Nanobody variants against a bacterial stress-response A/B barrel domain-containing protein

Our target is a bacterial stress-response A/B barrel domain-containing protein: MPQVHHMVLLKFKQDVNDAMIAEVLQAVEQLKHSIPGIDYCSSGAYSSPEGFNKGFTHGFLTTFESAAARDRYLPHPKHEIVKNALFALLEDAVAFDFVAD

Our starting binder is this nanobody, numbered sequentially along the chain: EVQLVESGGGVVQPGGSLRLSCAASGFTGDIFIEYWYRQAAGIERELIASIFYSGGTIYVDSVKGRFTISRDNSENTMYLQMNSLRAEDTGLYYCARLDLDTSPGPSLLLYWGQGTLVTVSS

The two are predicted to dock like this:
Amino acid sequence: MPQVHHMVLLKFKQDVNDAMIAEVLQAVEQLKHSIPGIDYCSSGAYSSPEGFNKGFTHGFLTTFESAAARDRYLPHPKHEIVKNALFALLEDAVAFDFVAD
Amino acid sequence: EVQLVESGGGVVQPGGSLRLSCAASGFTGDIFIEYWYRQAAGIERELIASIFYSGGTIYVDSVKGRFTISRDNSENTMYLQMNSLRAEDTGLYYCARLDLDTSPGPSLLLYWGQGTLVTVSS
């Protein structure tokens, strides 16, 4: 079964500080230990010198073992709590999923 | 053994104030985020305020400027000060806690209190 990559770009509200960002991204990364079917999760700040980030300053990448694993993850109660905490901090987000070839 | 207990709910007139408490006991995690949720009849629970381990706070727009979340680490108690209450604030208020710094077992542990009822009516 092919893996699914879930890519999310994050633009935070102006009153959100670096410590709050670190805490919520730690919670996102911890989901891989709490919800089955996650092969990989990592997050970080934008670091490219090219500057094409369009104001999105952070992102995370979660790789699921299958599309079915991603579909079970999305409604999971622990994911919903973390998503709600994250979205309260955001001005904008882009989520982009694709099947690994 | 771990427990979250809400208190301070009651009946209040519009424009009134209430202070909710969430007493935490039995927790061993050092890094955590705490929340207040509310649930009106027939509606899903909604997050209304969060307090982060670093002390940062976030509110949904409908309560900004009226509600204040705070924490007393010496008493392991989180508070929600609710001012200028409105009829639409009526509901069950839950505290929740998300422990972050857990060992390899369940490493993201979510806990809920039982809820305390707030009724805003004349």

Every structure and outcome here is a computed view of the interface, and none is a laboratory measurement.

1. We begin with tyrosine 35 to asparagine and leucine 98 to tyrosine. This form of the binder is predicted to grip less tightly than the starting design, which remains the parent, our best design so far. Tyr35 in CDR1 rests against the target's Ile81 and Ala85, while Leu98 in CDR3 grazes the target's Ala27, Ile81 and Val82. The variant cannot be placed reliably, and we cannot tell which substitution is responsible.

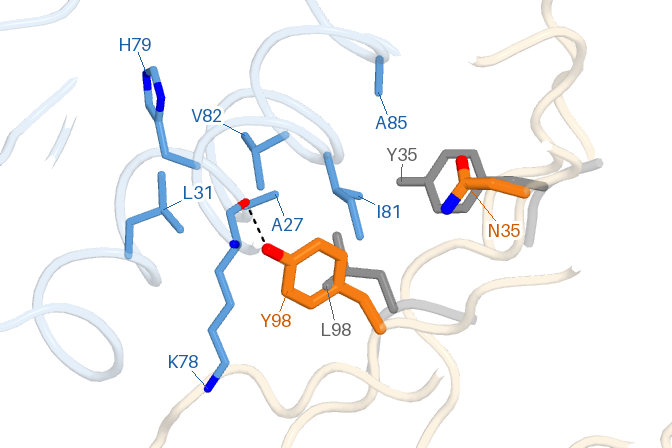
Leucine 98 to tyrosine and tyrosine 35 to asparagine, with old side chains gray, new ones orange, and target residues including Ala27, Ile81 and Ala85 blue. Throughout, dashed lines are the polar contacts of just the one model drawn; the text counts only contacts that most of the models share.

2. Next come glycine 56 to valine and leucine 108 to isoleucine. The computed verdict is strongly detrimental. Gly56 in CDR2 only brushes the target's Met20, but Leu108 in CDR3 lies against the target's Gln30 and Leu31 and makes backbone hydrogen bonds with its Ser34 and Lys78. Both replacements branch close to the backbone and might disturb their loops, though we have no dependable pose to check.

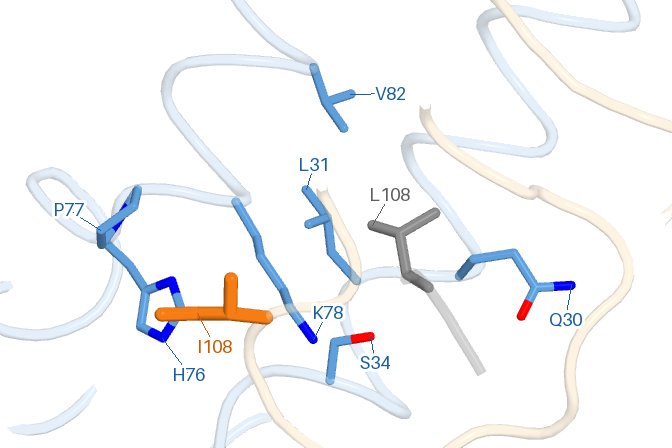
Leucine 108 to isoleucine, laid onto the parent's pose beside the target's Gln30, Leu31, Ser34 and Lys78.

3. With serine 54 to valine and leucine 108 to arginine in place, the binder is expected to fall far short of the parent. Ser54 in CDR2 hydrogen-bonds to the target's Glu23 through both backbone and side chain. Valine has no hydroxyl to offer, and arginine brings a charge toward the target's nonpolar Leu31. Either could explain why no clear binding arrangement emerges.

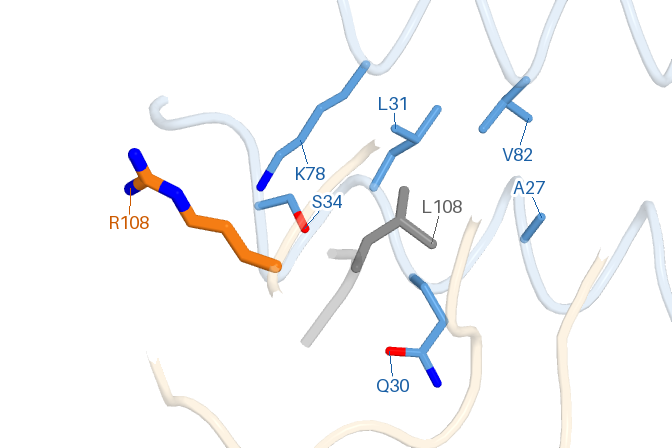
Leucine 108 to arginine, overlaid on the parent's pose near the target's Gln30, Leu31 and Lys78.

4. The form carrying serine 54 to aspartate and leucine 108 to asparagine is predicted to hold the target far less tightly. Its position is uncertain, so we reason from the parent. Aspartate would set a negative charge beside the target's acidic Glu23, and asparagine would give up leucine's hydrophobic contact with the target's Leu31.

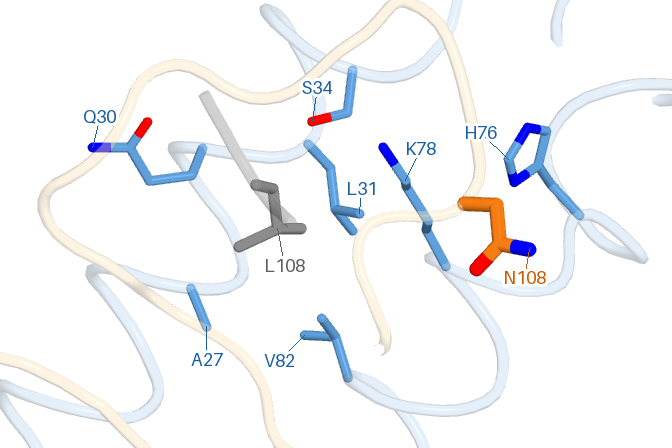
Leucine 108 to asparagine, placed in the parent's pose with the target's Gln30, Leu31 and Ser34.

5. For serine 54 to leucine with serine 107 to glutamine, the modelled verdict is strongly detrimental. In the parent, Ser107 of CDR3 hydrogen-bonds to the target's Gln30 and leans on its His33. Glutamine may be too long to keep that bond, and leucine removes the hydroxyl that meets the target's Glu23. Without a trustworthy pose, both remain inferences.

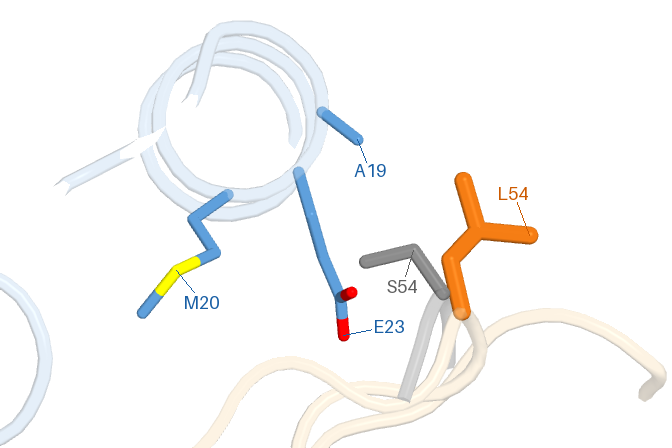
Serine 54 to leucine, with the target's Ala19, Met20 and Glu23.

6. With isoleucine 58 to alanine, the binder is predicted to outbind the parent by a wide margin. Ile58 in CDR2 presses on the target's Met20, Ala88 and Leu89, whereas alanine just reaches Met20 and Leu89. This substitution stands alone, so it earns the credit, even though it reduces contact. Perhaps isoleucine crowds the patch and a smaller residue lets the surfaces settle together. We carry Ala58 forward in the new parent.

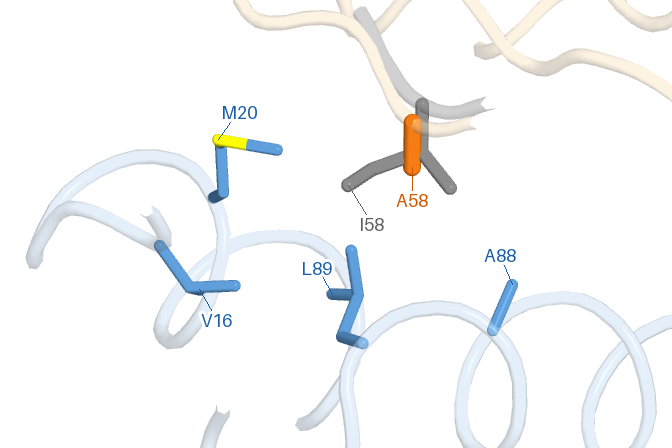
Isoleucine 58 to alanine, with the target's Met20, Ala88 and Leu89.

7. The tyrosine 53 to arginine form is expected to grip about as tightly as the parent. This CDR2 position gives up a backbone hydrogen bond to the target's Glu23, and arginine only skims that residue and nearby Gln26, forming no salt bridge. Elsewhere, the binder's Leu100 leaves the target's Gln26, while the binder's Phe32 and Tyr35 gain contacts. These changes may cancel, and we keep the parent.

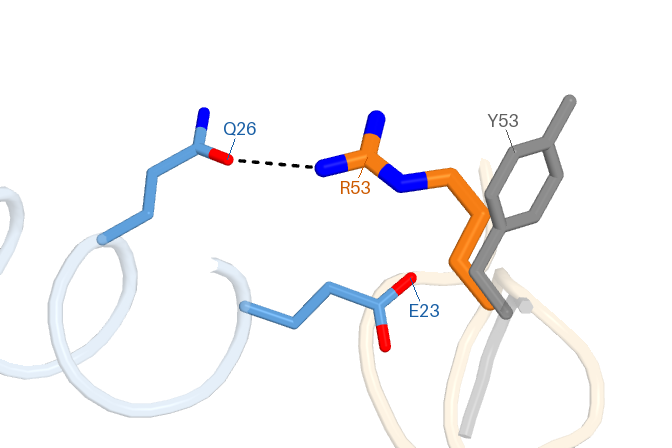
Tyrosine 53 to arginine, with the target's Glu23 and Gln26.

8. Now take serine 54 to isoleucine and serine 107 to asparagine. The predicted effect is detrimental, and the binder shifts on the target. Ile54 trades the hydrogen bonds to the target's Glu23 for contact with its Met20. Asn107 gains a backbone hydrogen bond to the target's Lys78, where this parent's serine makes only glancing contacts. The binder's Phe52 and Tyr53 also lose their hold on that glutamate, which suggests a cost to displacing CDR2.

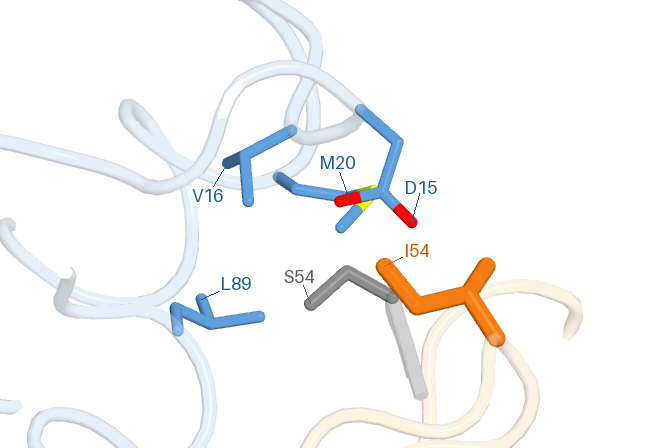
Serine 54 to isoleucine, with the parent laid onto the new pose near the target's Met20 and Leu89.

9. With phenylalanine 52 to arginine, the binder is predicted to underperform the parent severely. The ring of Phe52, in CDR2, lies across the target's Met20, Glu23 and Leu89. Arginine could in principle pair with the glutamate, but the variant finds no convincing pose. A flexible, charged side chain is probably a poor substitute for a ring on this largely nonpolar patch.

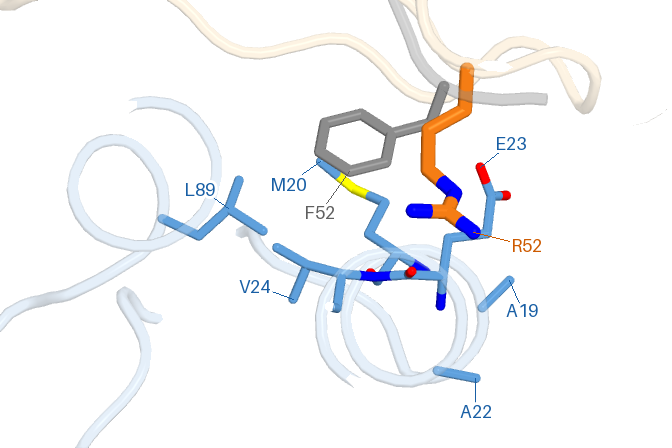
Phenylalanine 52 to arginine, overlaid on the parent's pose among the target's Met20, Glu23, Val24 and Leu89.

10. The form with phenylalanine 52 to lysine and serine 107 to histidine has a far weaker predicted grip, and its placement is unresolved. Ser107 has only a light touch on the target's Gln30, His33 and Ser34. Given the previous trial, exchanging the ring for a positive charge is the likelier cause, although histidine may contribute.

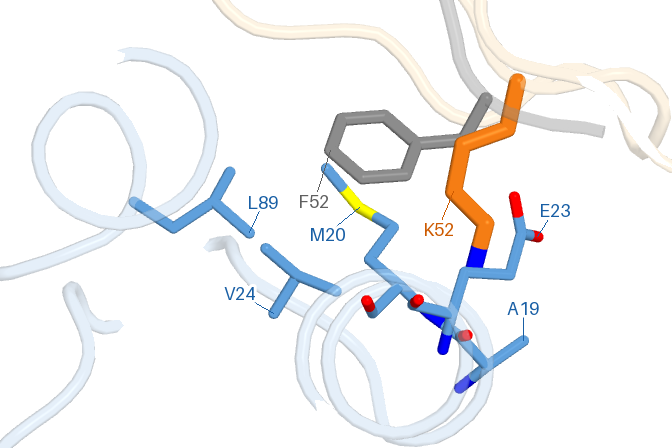
Phenylalanine 52 to lysine, set in the parent's pose beside the target's Met20, Glu23 and Leu89.

11. We turn to tyrosine 35 to asparagine with tyrosine 53 to proline. The computed verdict is beneficial, and both enter the parent. Asn35 gives up tyrosine's contacts with the target's Ile81 and Ala85, while Pro53 rests on the target's Glu23 in place of a backbone hydrogen bond. The binder's Phe52 now reaches the target's Val24, and the binder's Ala58 meets the target's Ala88. Proline may steady CDR2, but we cannot divide the credit. Notice that Asn35 also appears in the first trial, so its context seems to matter.

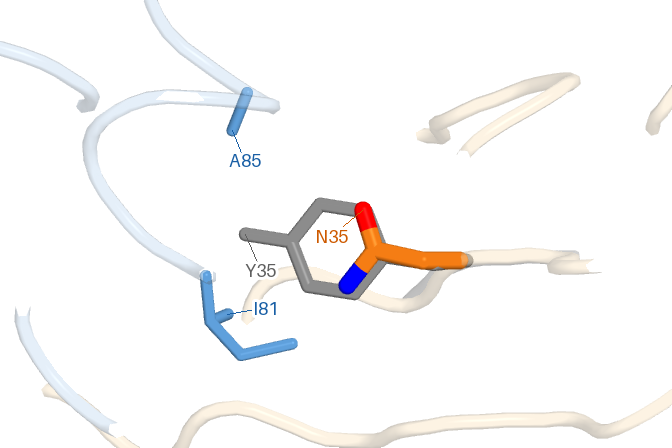
Tyrosine 35 to asparagine, with the target's Ile81 and Ala85.

12. With phenylalanine 52 to leucine and proline 106 to isoleucine, the binder is expected to trail the parent badly. Leu52 meets the target's Ala85 and Leu89 but no longer covers its Met20, Glu23 and Val24. In CDR3, Pro106 sits against the target's Gln30 and His33, with a backbone hydrogen bond to the former, and isoleucine hardly reaches either. The binder shifts, and its Lys64 loses a salt bridge to the target's Asp15. Either substitution could set off that movement.

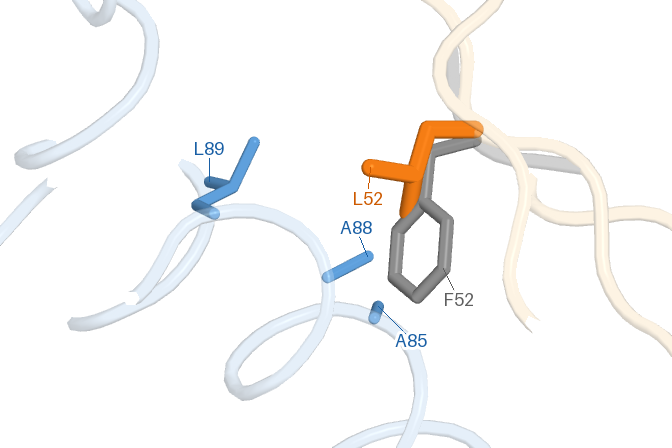
Phenylalanine 52 to leucine, with the parent superimposed on the new pose by the target's Ala85, Ala88 and Leu89.

13. The form combining phenylalanine 32 to leucine and serine 107 to aspartate is predicted to grip more tightly, and it becomes the parent. Phe32 in CDR1 has no consistent partner, whereas leucine settles on the target's Ala27. Position 107 moves its hydrogen bond from the backbone of the target's His33 to its Ser34. The binder's Ile33 gains the target's Ala27, Val82 and Ala85, as the binder's Leu100 leaves that same Ala27. Closer CDR1 packing, the new bond or both may account for the gain.

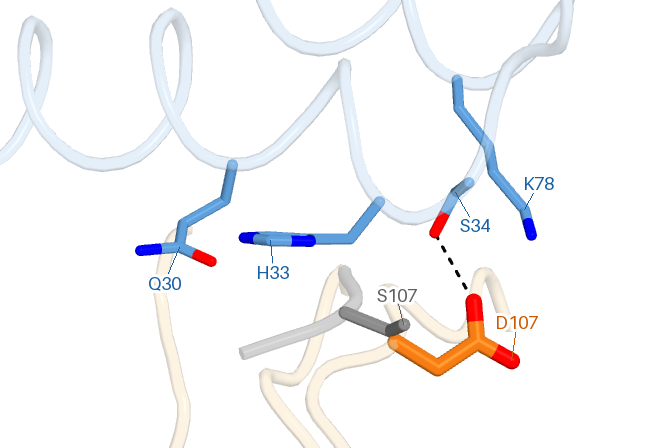
Serine 107 to aspartate, with the target's Gln30, His33, Ser34 and Lys78.

14. For leucine 108 to serine with leucine 110 to tryptophan, the modelled verdict is strongly detrimental. Ser108 loses leucine's packing and backbone hydrogen bonds, keeping only a faint touch on the target's Lys78. Leu110, also in CDR3, spans the target's Pro77, Lys78 and Ile81, but the larger tryptophan holds only Ile81. This end of CDR3 seems to loosen, and new contacts from the binder's Leu32 and Asp101 do not make up for it.

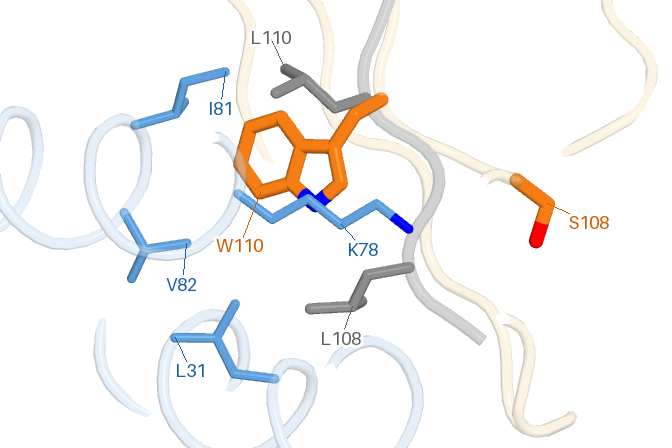
Leucine 108 to serine and leucine 110 to tryptophan, with the parent laid onto the new pose near the target's Leu31, Lys78 and Ile81.

15. With alanine 58 to serine, the binder is predicted to roughly match the parent, so alanine stays. Ala58 nestles against the target's Ala88 and Leu89, and serine touches them more lightly. Alongside the result for isoleucine, this suggests that being small matters more here than being hydrophobic.

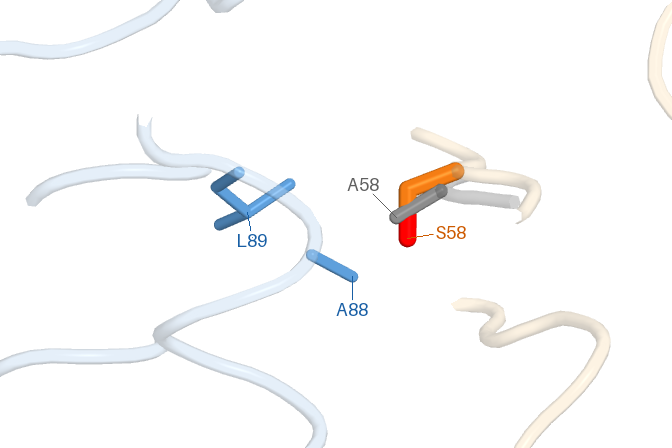
Alanine 58 to serine, with the target's Ala88 and Leu89.

16. The form with phenylalanine 52 to tryptophan and aspartate 107 to tyrosine is expected to grip about as tightly as the parent, which we retain. Trp52 keeps the target's Glu23, Val24 and Leu89 and exchanges Met20 for Ala85. Tyr107 loses the hydrogen bond to the target's Ser34, and the binder's Ile33 and Ala58 shed some packing. Another aromatic ring appears acceptable at 52, though one substitution could be offsetting the other.

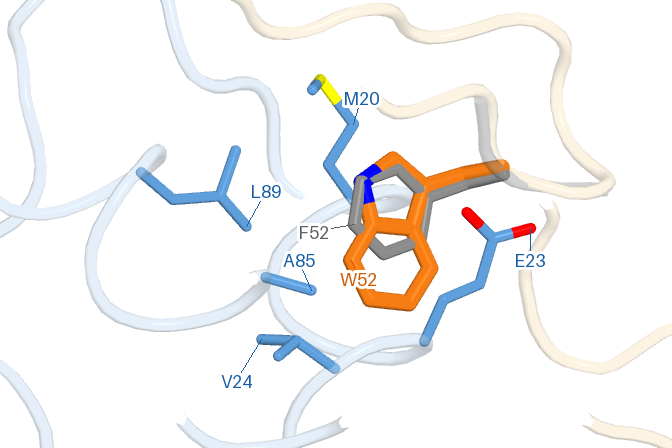
Phenylalanine 52 to tryptophan, with the target's Met20, Glu23, Val24, Ala85 and Leu89.

17. Consider leucine 108 to asparagine with leucine 110 to glutamine. The computed effect is detrimental. Neither amide keeps a lasting contact where the leucines cover the target's Leu31, Pro77 and Ile81. The binder's Tyr37 and Leu98 also let go of the target's Ile81, although the binder's Ile33 and Asn35 pick it up. Polar side chains seem ill suited to this hydrophobic surface.

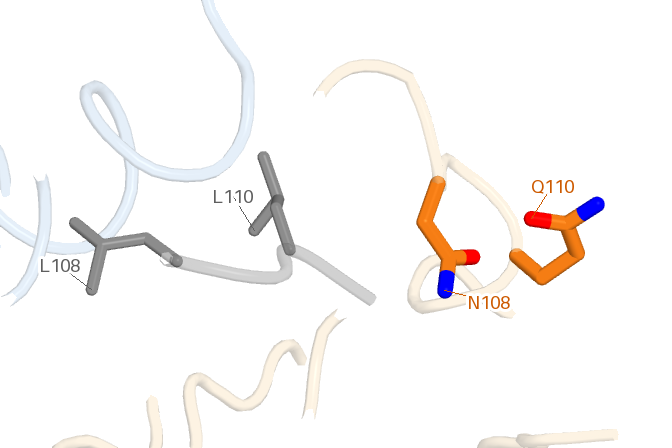
Leucine 108 to asparagine and leucine 110 to glutamine, with the parent laid onto the new pose and no target residue near enough to draw.

18. With phenylalanine 52 to isoleucine, predicted binding falls far below the parent's. Where the ring sits firmly on the target's Met20, Glu23, Val24 and Leu89, isoleucine merely grazes the patch. In the binder's framework, Lys64 loses its salt bridge to the target's Asp15, and Trp112 comes away from the target's Ile81. This lone substitution suggests that position 52 needs a ring's reach and flat face as well as hydrophobicity.

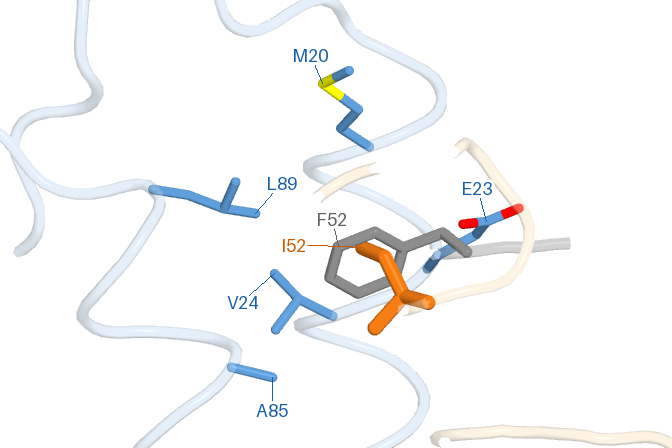
Phenylalanine 52 to isoleucine, with the target's Met20, Glu23, Val24 and Leu89.

19. For proline 106 to isoleucine, the predicted effect is inconsequential, and the parent stands. Both side chains lean on the target's His33, and a new salt bridge between the binder's Asp61 and the target's Lys13 brings no evident advantage. This points to Leu52 as the likelier problem in trial 12, although the parent there is different.

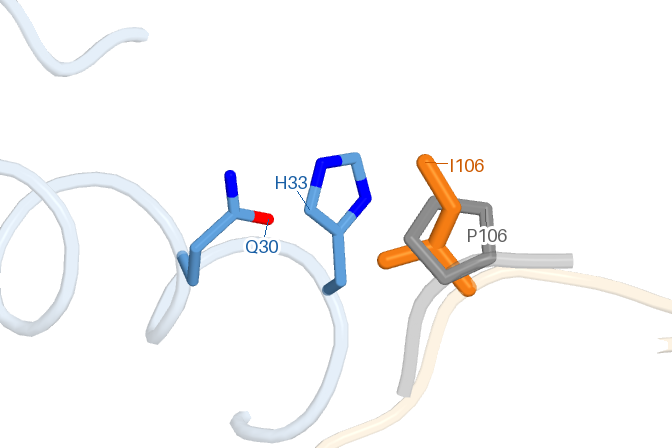
Proline 106 to isoleucine, with the target's Gln30 and His33.

Our best design overall is the one from trial 13: EVQLVESGGGVVQPGGSLRLSCAASGFTGDILIENWYRQAAGIERELIASIFPSGGTAYVDSVKGRFTISRDNSENTMYLQMNSLRAEDTGLYYCARLDLDTSPGPDLLLYWGQGTLVTVSS

It carries phenylalanine 32 to leucine, tyrosine 35 to asparagine, tyrosine 53 to proline, isoleucine 58 to alanine and serine 107 to aspartate. It is predicted to bind far better than the starting design, and its interface is modelled with confidence.

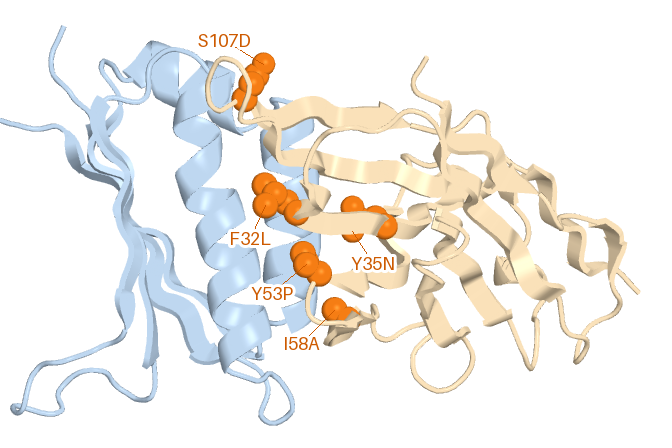
The whole final complex, with the target pale blue, the binder pale orange and the side chains that differ from the start as orange spheres.

So what does this largely helical site want from a binder? In CDR2, the predictions favor an aromatic ring at 52 over the target's Met20, Glu23, Val24 and Leu89, and a small residue at 58 facing its Ala88 and Leu89. Single substitutions support both points. On the evidence of paired substitutions, they also favor Ser54 hydrogen-bonding to the target's Glu23, and leucines at 108 and 110 covering the target's Leu31, Lys78 and Ile81.

Around these positions, the favored binder pairs Asn35 with Pro53 and Leu32 with Asp107. Its Leu32 and Ile33 give nonpolar cover to the target's Ala27, while its framework residues Tyr37, Leu47 and Trp112 meet the target's Ile81 and Asn84. Binder positions 53 and 106 show some latitude. The predictions argue against charged or aliphatic residues at 52, isoleucine's bulk at 58, and combinations that replace Ser54, Leu108 or Leu110.